The starting design is a 66-residue helical minibinder set against a tail assembly chaperone from Rothia.

Target sequence: MSEKNYAFTRTSDKKAAGGAPVVKVKLRGKTWQVDPAALDDAELMEQLLAIDEGNPKGMFSAVESLLGAEAKQDVFETLRDPETGRVPMTLFTGFFTDMMNALNPNS

Starting binder sequence: PSEAEEIMEGLPDLFMVTALQVVLPHMGVPVPKEEVDEEDAETPEGRRRLRRIRRELMRAFRRALA

Predicted starting complex, target first:
Amino acid sequence: MSEKNYAFTRTSDKKAAGGAPVVKVKLRGKTWQVDPAALDDAELMEQLLAIDEGNPKGMFSAVESLLGAEAKQDVFETLRDPETGRVPMTLFTGFFTDMMNALNPNS
Amino acid sequence: PSEAEEIMEGLPDLFMVTALQVVLPHMGVPVPKEEVDEEDAETPEGRRRLRRIRRELMRAFRRALA
Repeated sequence: MSEKNYAFTRTSDKKAAGGAPVVKVKLRGKTWQVDPAALDDAELMEQLLAIDEGNPKGMFSAVESLLGAEAKQDVFETLRDPETGRVPMTLFTGFFTDMMNALNPNS
Repeated sequence: PSEAEEIMEGLPDLFMVTALQVVLPHMGVPVPKEEVDEEDAETPEGRRRLRRIRRELMRAFRRALA
């Protein structure tokens, strides 16, 4: 078994000579940019552990780690119900689910 | 707890399952892919399924971090 499998599975390494690693995902009528390298982030891991320990505030921090603070606010405004001014949690979680599925193209 | 509170309690499980199914393979830990969405949080059966999957994924996650 050789390391050639790792080289073939990392297209960004093959495109290192100029390729951008960000993934563009079209959801809810907008285009979102996610850097796959953000998935390898100790602060993201910490937020996931916090959620598992019963602190759901980590959900919002995790989205901020993946998208950045400005894009996270754009998500809230995109999902905000104009009649009530609220952002339903089921829509927020559904958006995250759709984004994660798009990052995993064989979903 | 009320039905609405039970649905709200299922959303962190949904979040975790969807996050870990992407994060774990990226860390080199293969995991079975389960199709999940917000409808799974709306029924008691779906919430039990989400919790079971989350527990399995969290065991793999904590093992990978150890």

Binder helix 1 lies along a largely nonpolar, helical surface, with Phe15 among target Ile51, Met59, Ala62, Val63 and Phe96. Helix 3 rests Phe61 on target Met45, Leu48 and Leu49, while Arg54 and Arg62 form salt bridges with target Asp52. Throughout, residues not labelled as the target's belong to the binder. All structures and outcomes are computational predictions, untested by experiment.

The first variant, with leucine in place of Lys33 and glycine in place of Phe61, is predicted to weaken binding. Loop position 33 leaves target Ser107, and glycine gives up the ring's contacts with target Met45, Leu48 and Leu49. Uncovering that nonpolar patch is a plausible cost, though the swaps are not separated. The starting design remains the running best.

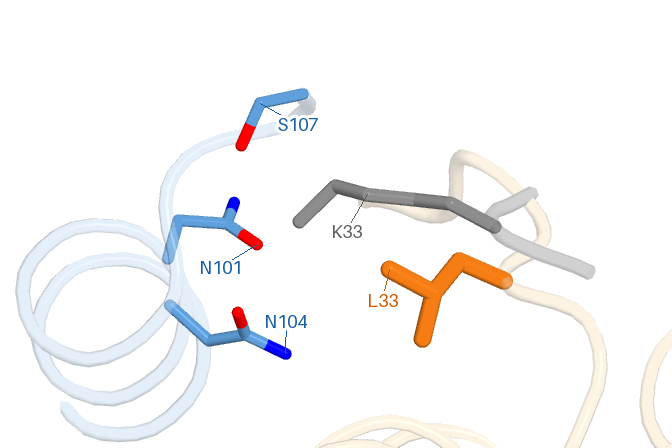
Leucine (orange) in place of Lys33 (gray), with target Asn101, Asn104 and Ser107 in blue. Here and below, any dashes link polar atoms that lie close in one sampled model; the text goes by what most predictions agree on, which may be fewer bonds.

Serine in place of Thr18 is predicted to boost binding. It keeps the contacts with target Thr97 and Met100, adds target Phe96 and hydrogen-bonds to target Thr97. Dropping the methyl group may let the helix settle closer. This variant becomes the running best.

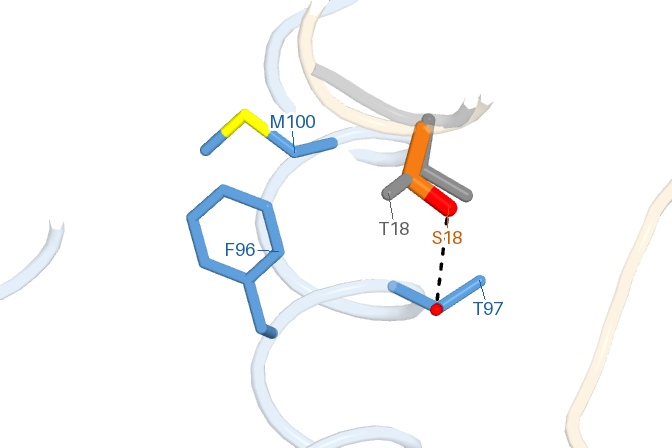
Serine in place of Thr18, beside target Phe96, Thr97 and Met100.

With valine in place of Leu11 and phenylalanine in place of Arg54, the modelled interface deteriorates sharply. The shorter valine trades target Met89 and Thr90 for target Met59. Phenylalanine can make neither the salt bridge with target Asp52 nor the hydrogen bond to the backbone of target Ile51. Either swap could be responsible, and both are dropped.

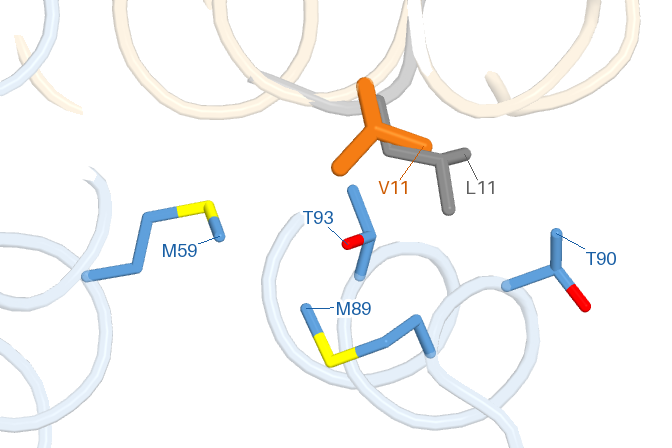
Valine in place of Leu11, with target Met59, Met89, Thr90 and Thr93.

Glutamate in place of Leu11, together with tyrosine in place of Phe15, is computed to be strongly unfavorable. Position 11 loses target Met89 and Thr90. Tyrosine hydrogen-bonds to the backbone of target Met59 but leaves target Ala62 and Val63. Burying polar groups here probably costs more than the new bond returns.

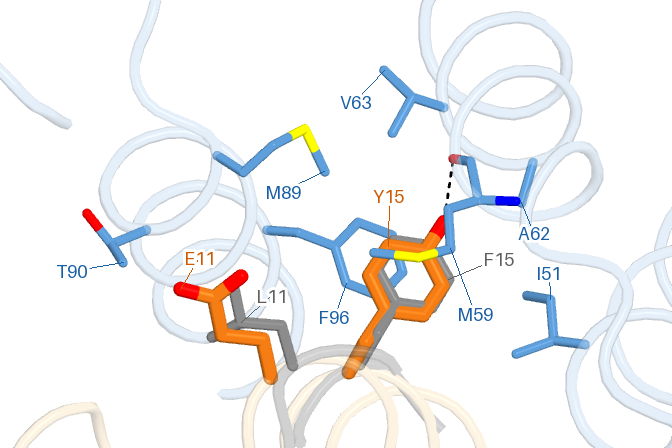
Tyrosine in place of Phe15 and glutamate in place of Leu11, with target Met59, Ala62, Val63, Met89 and Thr90.

Alanine in place of Pro12 and phenylalanine in place of Leu65 leave predicted binding about the same. Alanine only grazes target Met59, where proline rested, and phenylalanine lacks leucine's contact with target Leu49. These contacts appear dispensable, but the running best stands.

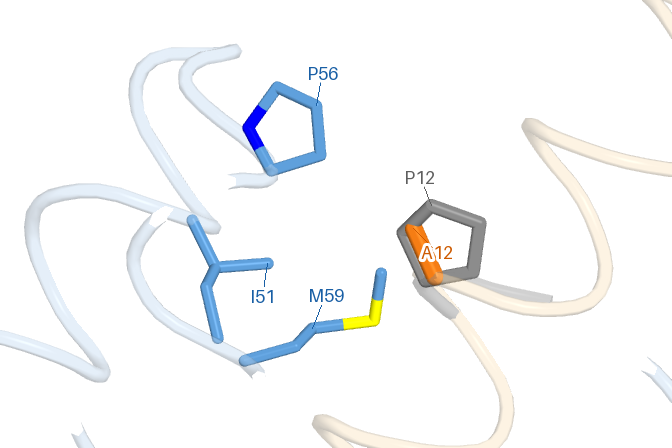
Alanine in place of Pro12, near target Ile51, Pro56 and Met59.

For methionine in place of Leu14, the predicted effect is negative. Both side chains meet target Thr93, but Ser18 loses its contact with target Phe96 and its hydrogen bond to target Thr97, and Arg54 its bond to the backbone of target Ile51. The longer, more flexible chain may disturb the binder's seating.

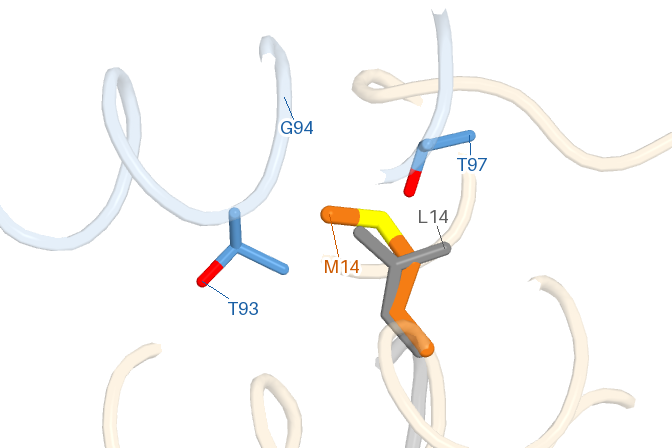
Methionine in place of Leu14, with target Thr93, Gly94 and Thr97.

A variant with methionine in place of Phe15 and isoleucine in place of Ala19 is predicted to diminish binding greatly. Methionine exchanges target Ile51, Ala62 and Val63 for target Phe92 and Thr93, while isoleucine adds target Leu48. The pocket may be poorly filled without the ring, or extra bulk at position 19 may lift the helix.

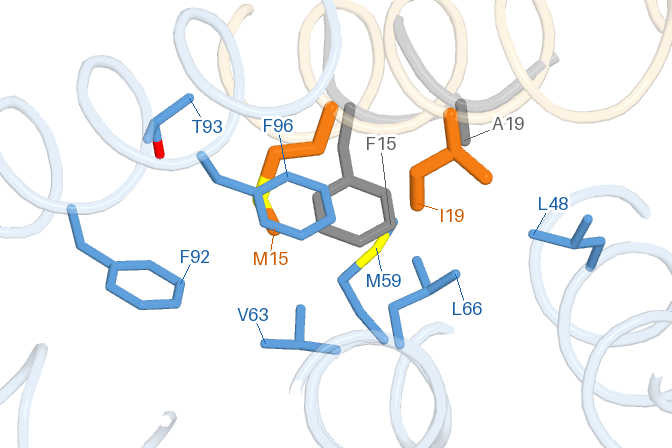
Methionine in place of Phe15 and isoleucine in place of Ala19, among target Leu48, Met59, Val63, Phe92 and Phe96.

With leucine in place of Met16 and histidine in place of Lys33, the modelled interface improves. Leucine retains target Leu48 and Ile51 and also reaches target Asp52. Histidine merely brushes the target, where lysine lay against target Asn104. A snugger fit of the branched leucine is a reasonable but unproven explanation. Both swaps enter the running best.

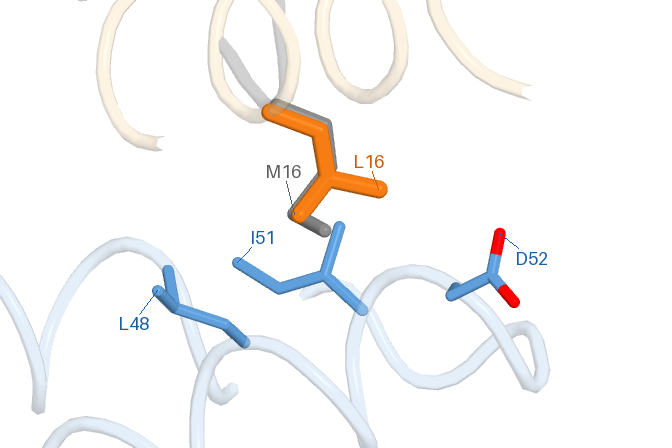
Leucine in place of Met16, beside target Leu48, Ile51 and Asp52.

Isoleucine in place of Pro12, combined with valine in place of Glu38, is predicted to strengthen binding. Isoleucine spans target Pro56 as well as Met59, and position 38 shifts from target Gly94 to Thr90. Phe15 also gains target Phe92, and Ala19 target Leu48. Broader nonpolar packing may explain the gain, and the pair is carried forward.

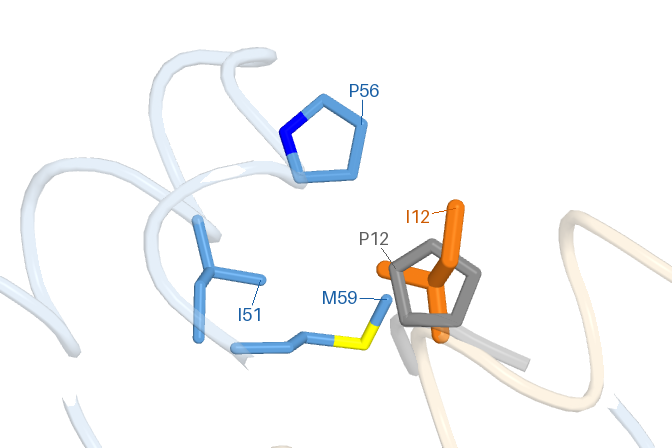
Isoleucine in place of Pro12, with target Ile51, Pro56 and Met59.

The predicted effect of lysine in place of His33 and lysine in place of Glu42 is neutral. Position 33 trades a hydrogen bond to target Asn104, present in the running best, for contact with target Ser107, and Lys42 just skims target Thr90. Ser18 loses target Phe96 and its hydrogen bond without evident cost. Neither swap is kept.

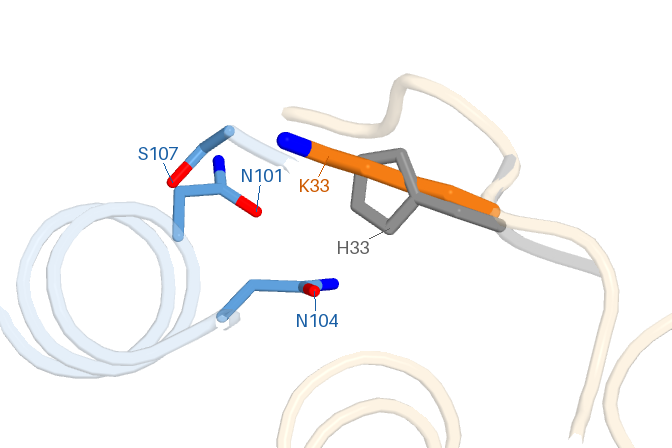
Lysine in place of His33, near target Asn101, Asn104 and Ser107.

Serine in place of Met8 makes little difference to predicted binding. The short polar side chain no longer reaches target Met89, suggesting that this contact at the edge of the interface contributes little. The running best keeps methionine.

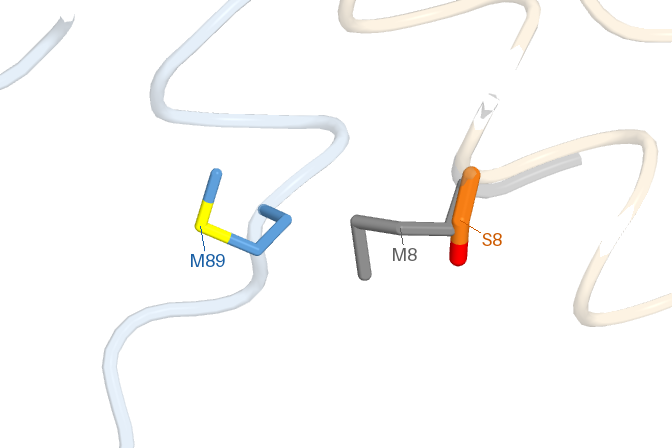
Serine in place of Met8, with target Met89.

Phenylalanine in place of Pro25 is computed to be neutral. The ring finds target Pro105, where proline had no lasting partner, while Ala19 slips away from target Leu48. The changes may offset each other, and the swap is not retained.

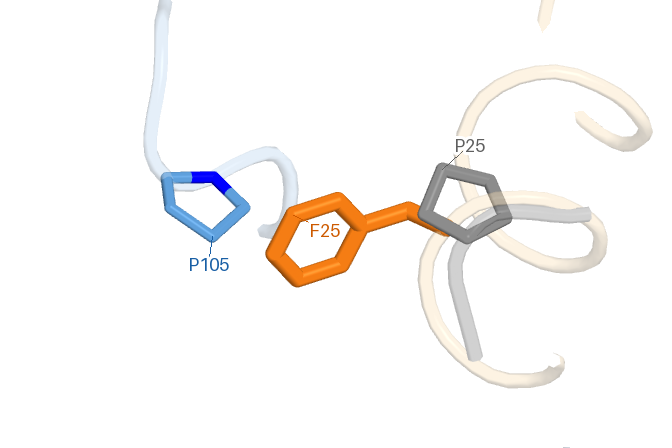
Phenylalanine in place of Pro25, with target Pro105.

Tryptophan in place of Ala19 is predicted to weaken binding. Beyond alanine's contacts with target Leu48 and Phe96, it reaches target Leu44, Ile51 and Ala62. However, Phe15 loses target Val63 and Phe92, and Ile12 loses target Pro56. The large indole seems to win its contacts by crowding its neighbors.

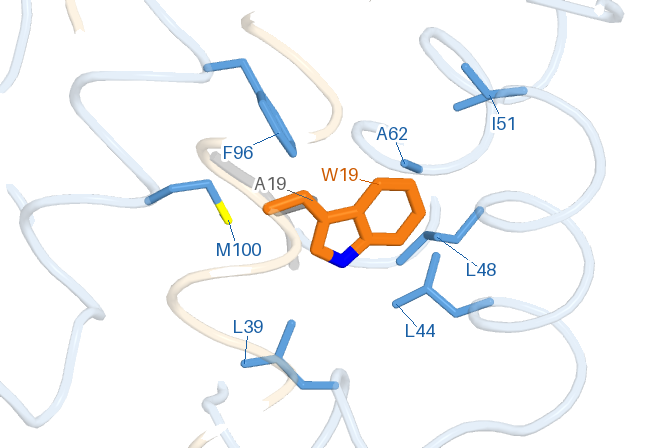
Tryptophan in place of Ala19, among target Leu44, Leu48, Ile51, Ala62 and Phe96.

With tryptophan in place of His26, the modelled interface is about as good as before. The larger ring keeps target Leu39 and adds target Asn5 and Asp40, but Ala19 parts from target Leu48 and Met27 from target Met45. Contact appears simply to be redistributed, and histidine stays.

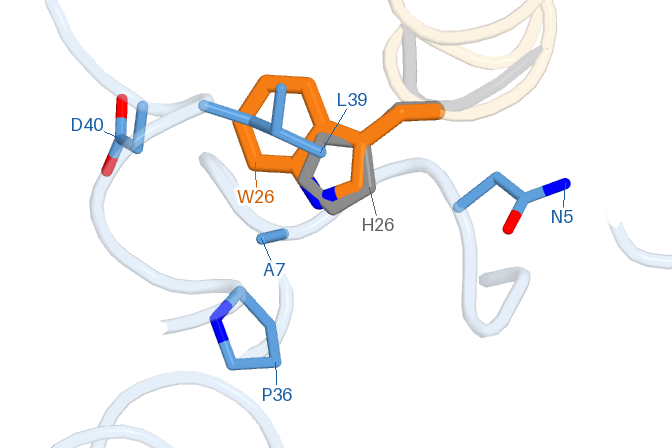
Tryptophan in place of His26, near target Asn5, Leu39 and Asp40.

Histidine in place of Gln21 and arginine in place of His26 have no appreciable predicted effect. Position 21 goes from a glancing contact with target Asn104 to a hydrogen bond through its own backbone, and arginine preserves the contact with target Leu39. The added bond brings no evident advantage, so the running best is unchanged.

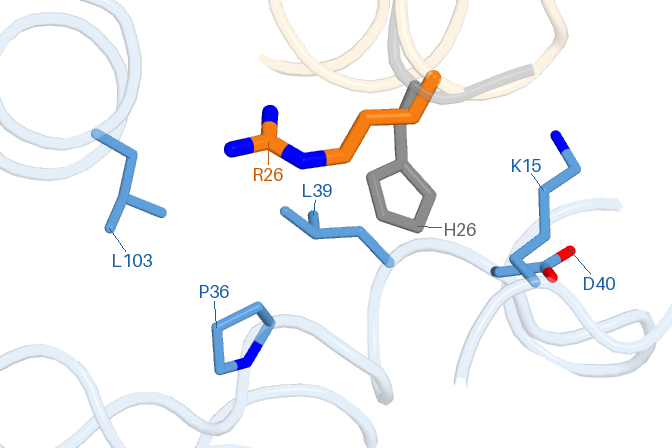
Arginine in place of His26, with target Pro36, Leu39, Asp40 and Leu103.

A variant with isoleucine in place of Ser18 and aspartate in place of Glu35 is computed to match the running best. Isoleucine meets target Phe96, Thr97 and Met100 without serine's hydrogen bond, so nonpolar packing can apparently substitute for it. Position 35 has no lasting contact in either form. Neither swap is adopted.

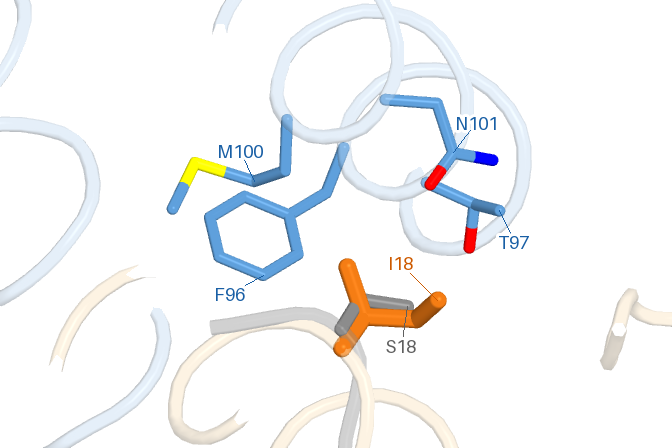
Isoleucine in place of Ser18, beside target Phe96, Thr97 and Met100.

For threonine in place of Ser18 and leucine in place of Phe61, the predicted effect is negative. Threonine misses target Phe96, as it did in the starting design, whereas serine and isoleucine can both reach it. Leucine loses target Leu48, and Arg62 loses target Leu49 and a salt bridge with target Glu53. The earlier single swap at position 18 implicates threonine, but leucine may add to the cost.

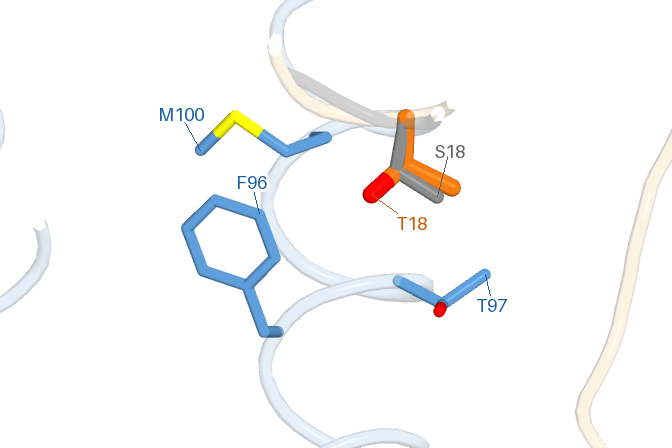
Threonine in place of Ser18, with target Phe96, Thr97 and Met100.

Tyrosine in place of Leu16, with serine in place of Val38, is predicted to diminish binding severely. Tyrosine still meets target Leu48, Ile51 and Asp52, while serine hardly reaches valine's partner, target Thr90. Arg54 sits less closely against target Asp52, and Arg62 loses target Leu49 and Glu53. The bulky ring may displace helix 3, though its role is not isolated.

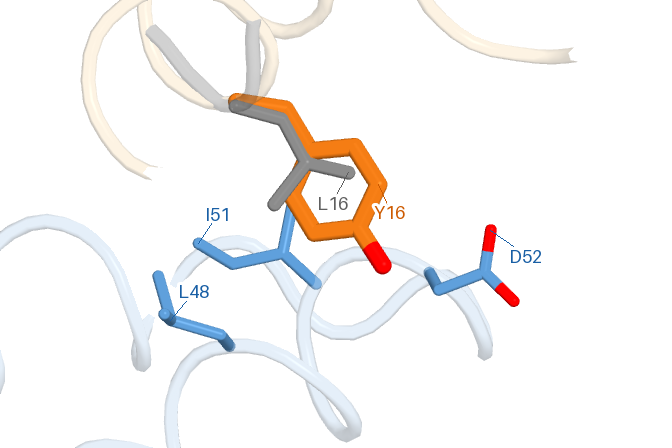
Tyrosine in place of Leu16, beside target Leu48, Ile51 and Asp52.

The best design overall carries isoleucine in place of Pro12, leucine in place of Met16, serine in place of Thr18, histidine in place of Lys33 and valine in place of Glu38. Its interface is modelled with confidence and improves greatly on that of the starting design.

Final binder sequence: PSEAEEIMEGLIDLFLVSALQVVLPHMGVPVPHEEVDVEDAETPEGRRRLRRIRRELMRAFRRALA

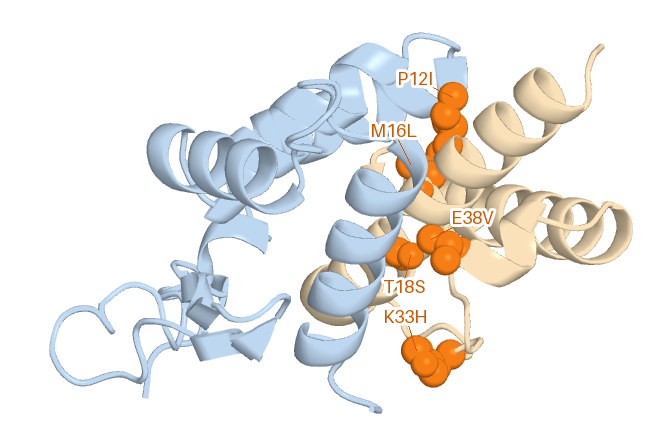
The final complex, with the target pale blue, the binder pale orange and the side chains that differ from the start as orange spheres.

Against this target, the predictions favor a closely fitted nonpolar face on helix 1. Phe15 occupies the pocket lined by target Ile51, Met59, Ala62, Val63, Phe92 and Phe96, flanked by the medium-sized aliphatic chains of Leu11, Ile12, Leu14 and Leu16. Position 19 does best small, as alanine. Position 18 favors serine over threonine and appears to tolerate isoleucine. On helix 2, valine at position 38 accompanies a predicted gain. On helix 3, the favored arrangement has Phe61 covering target Met45, Leu48 and Leu49, with Arg54 and Arg62 supplying positive charge to the acidic patch of target Asp52 and Glu53.

The predictions disfavor tryptophan at position 19 and methionine at 14. Paired swaps also argue, less directly, against a shorter or charged residue at 11, tyrosine at 15 or 16, and removal of Phe15, Arg54 or Phe61. Extra contacts at positions 21, 25 and 26 bring no predicted benefit, so preserving the fit of the central side chains appears more valuable than enlarging the rim.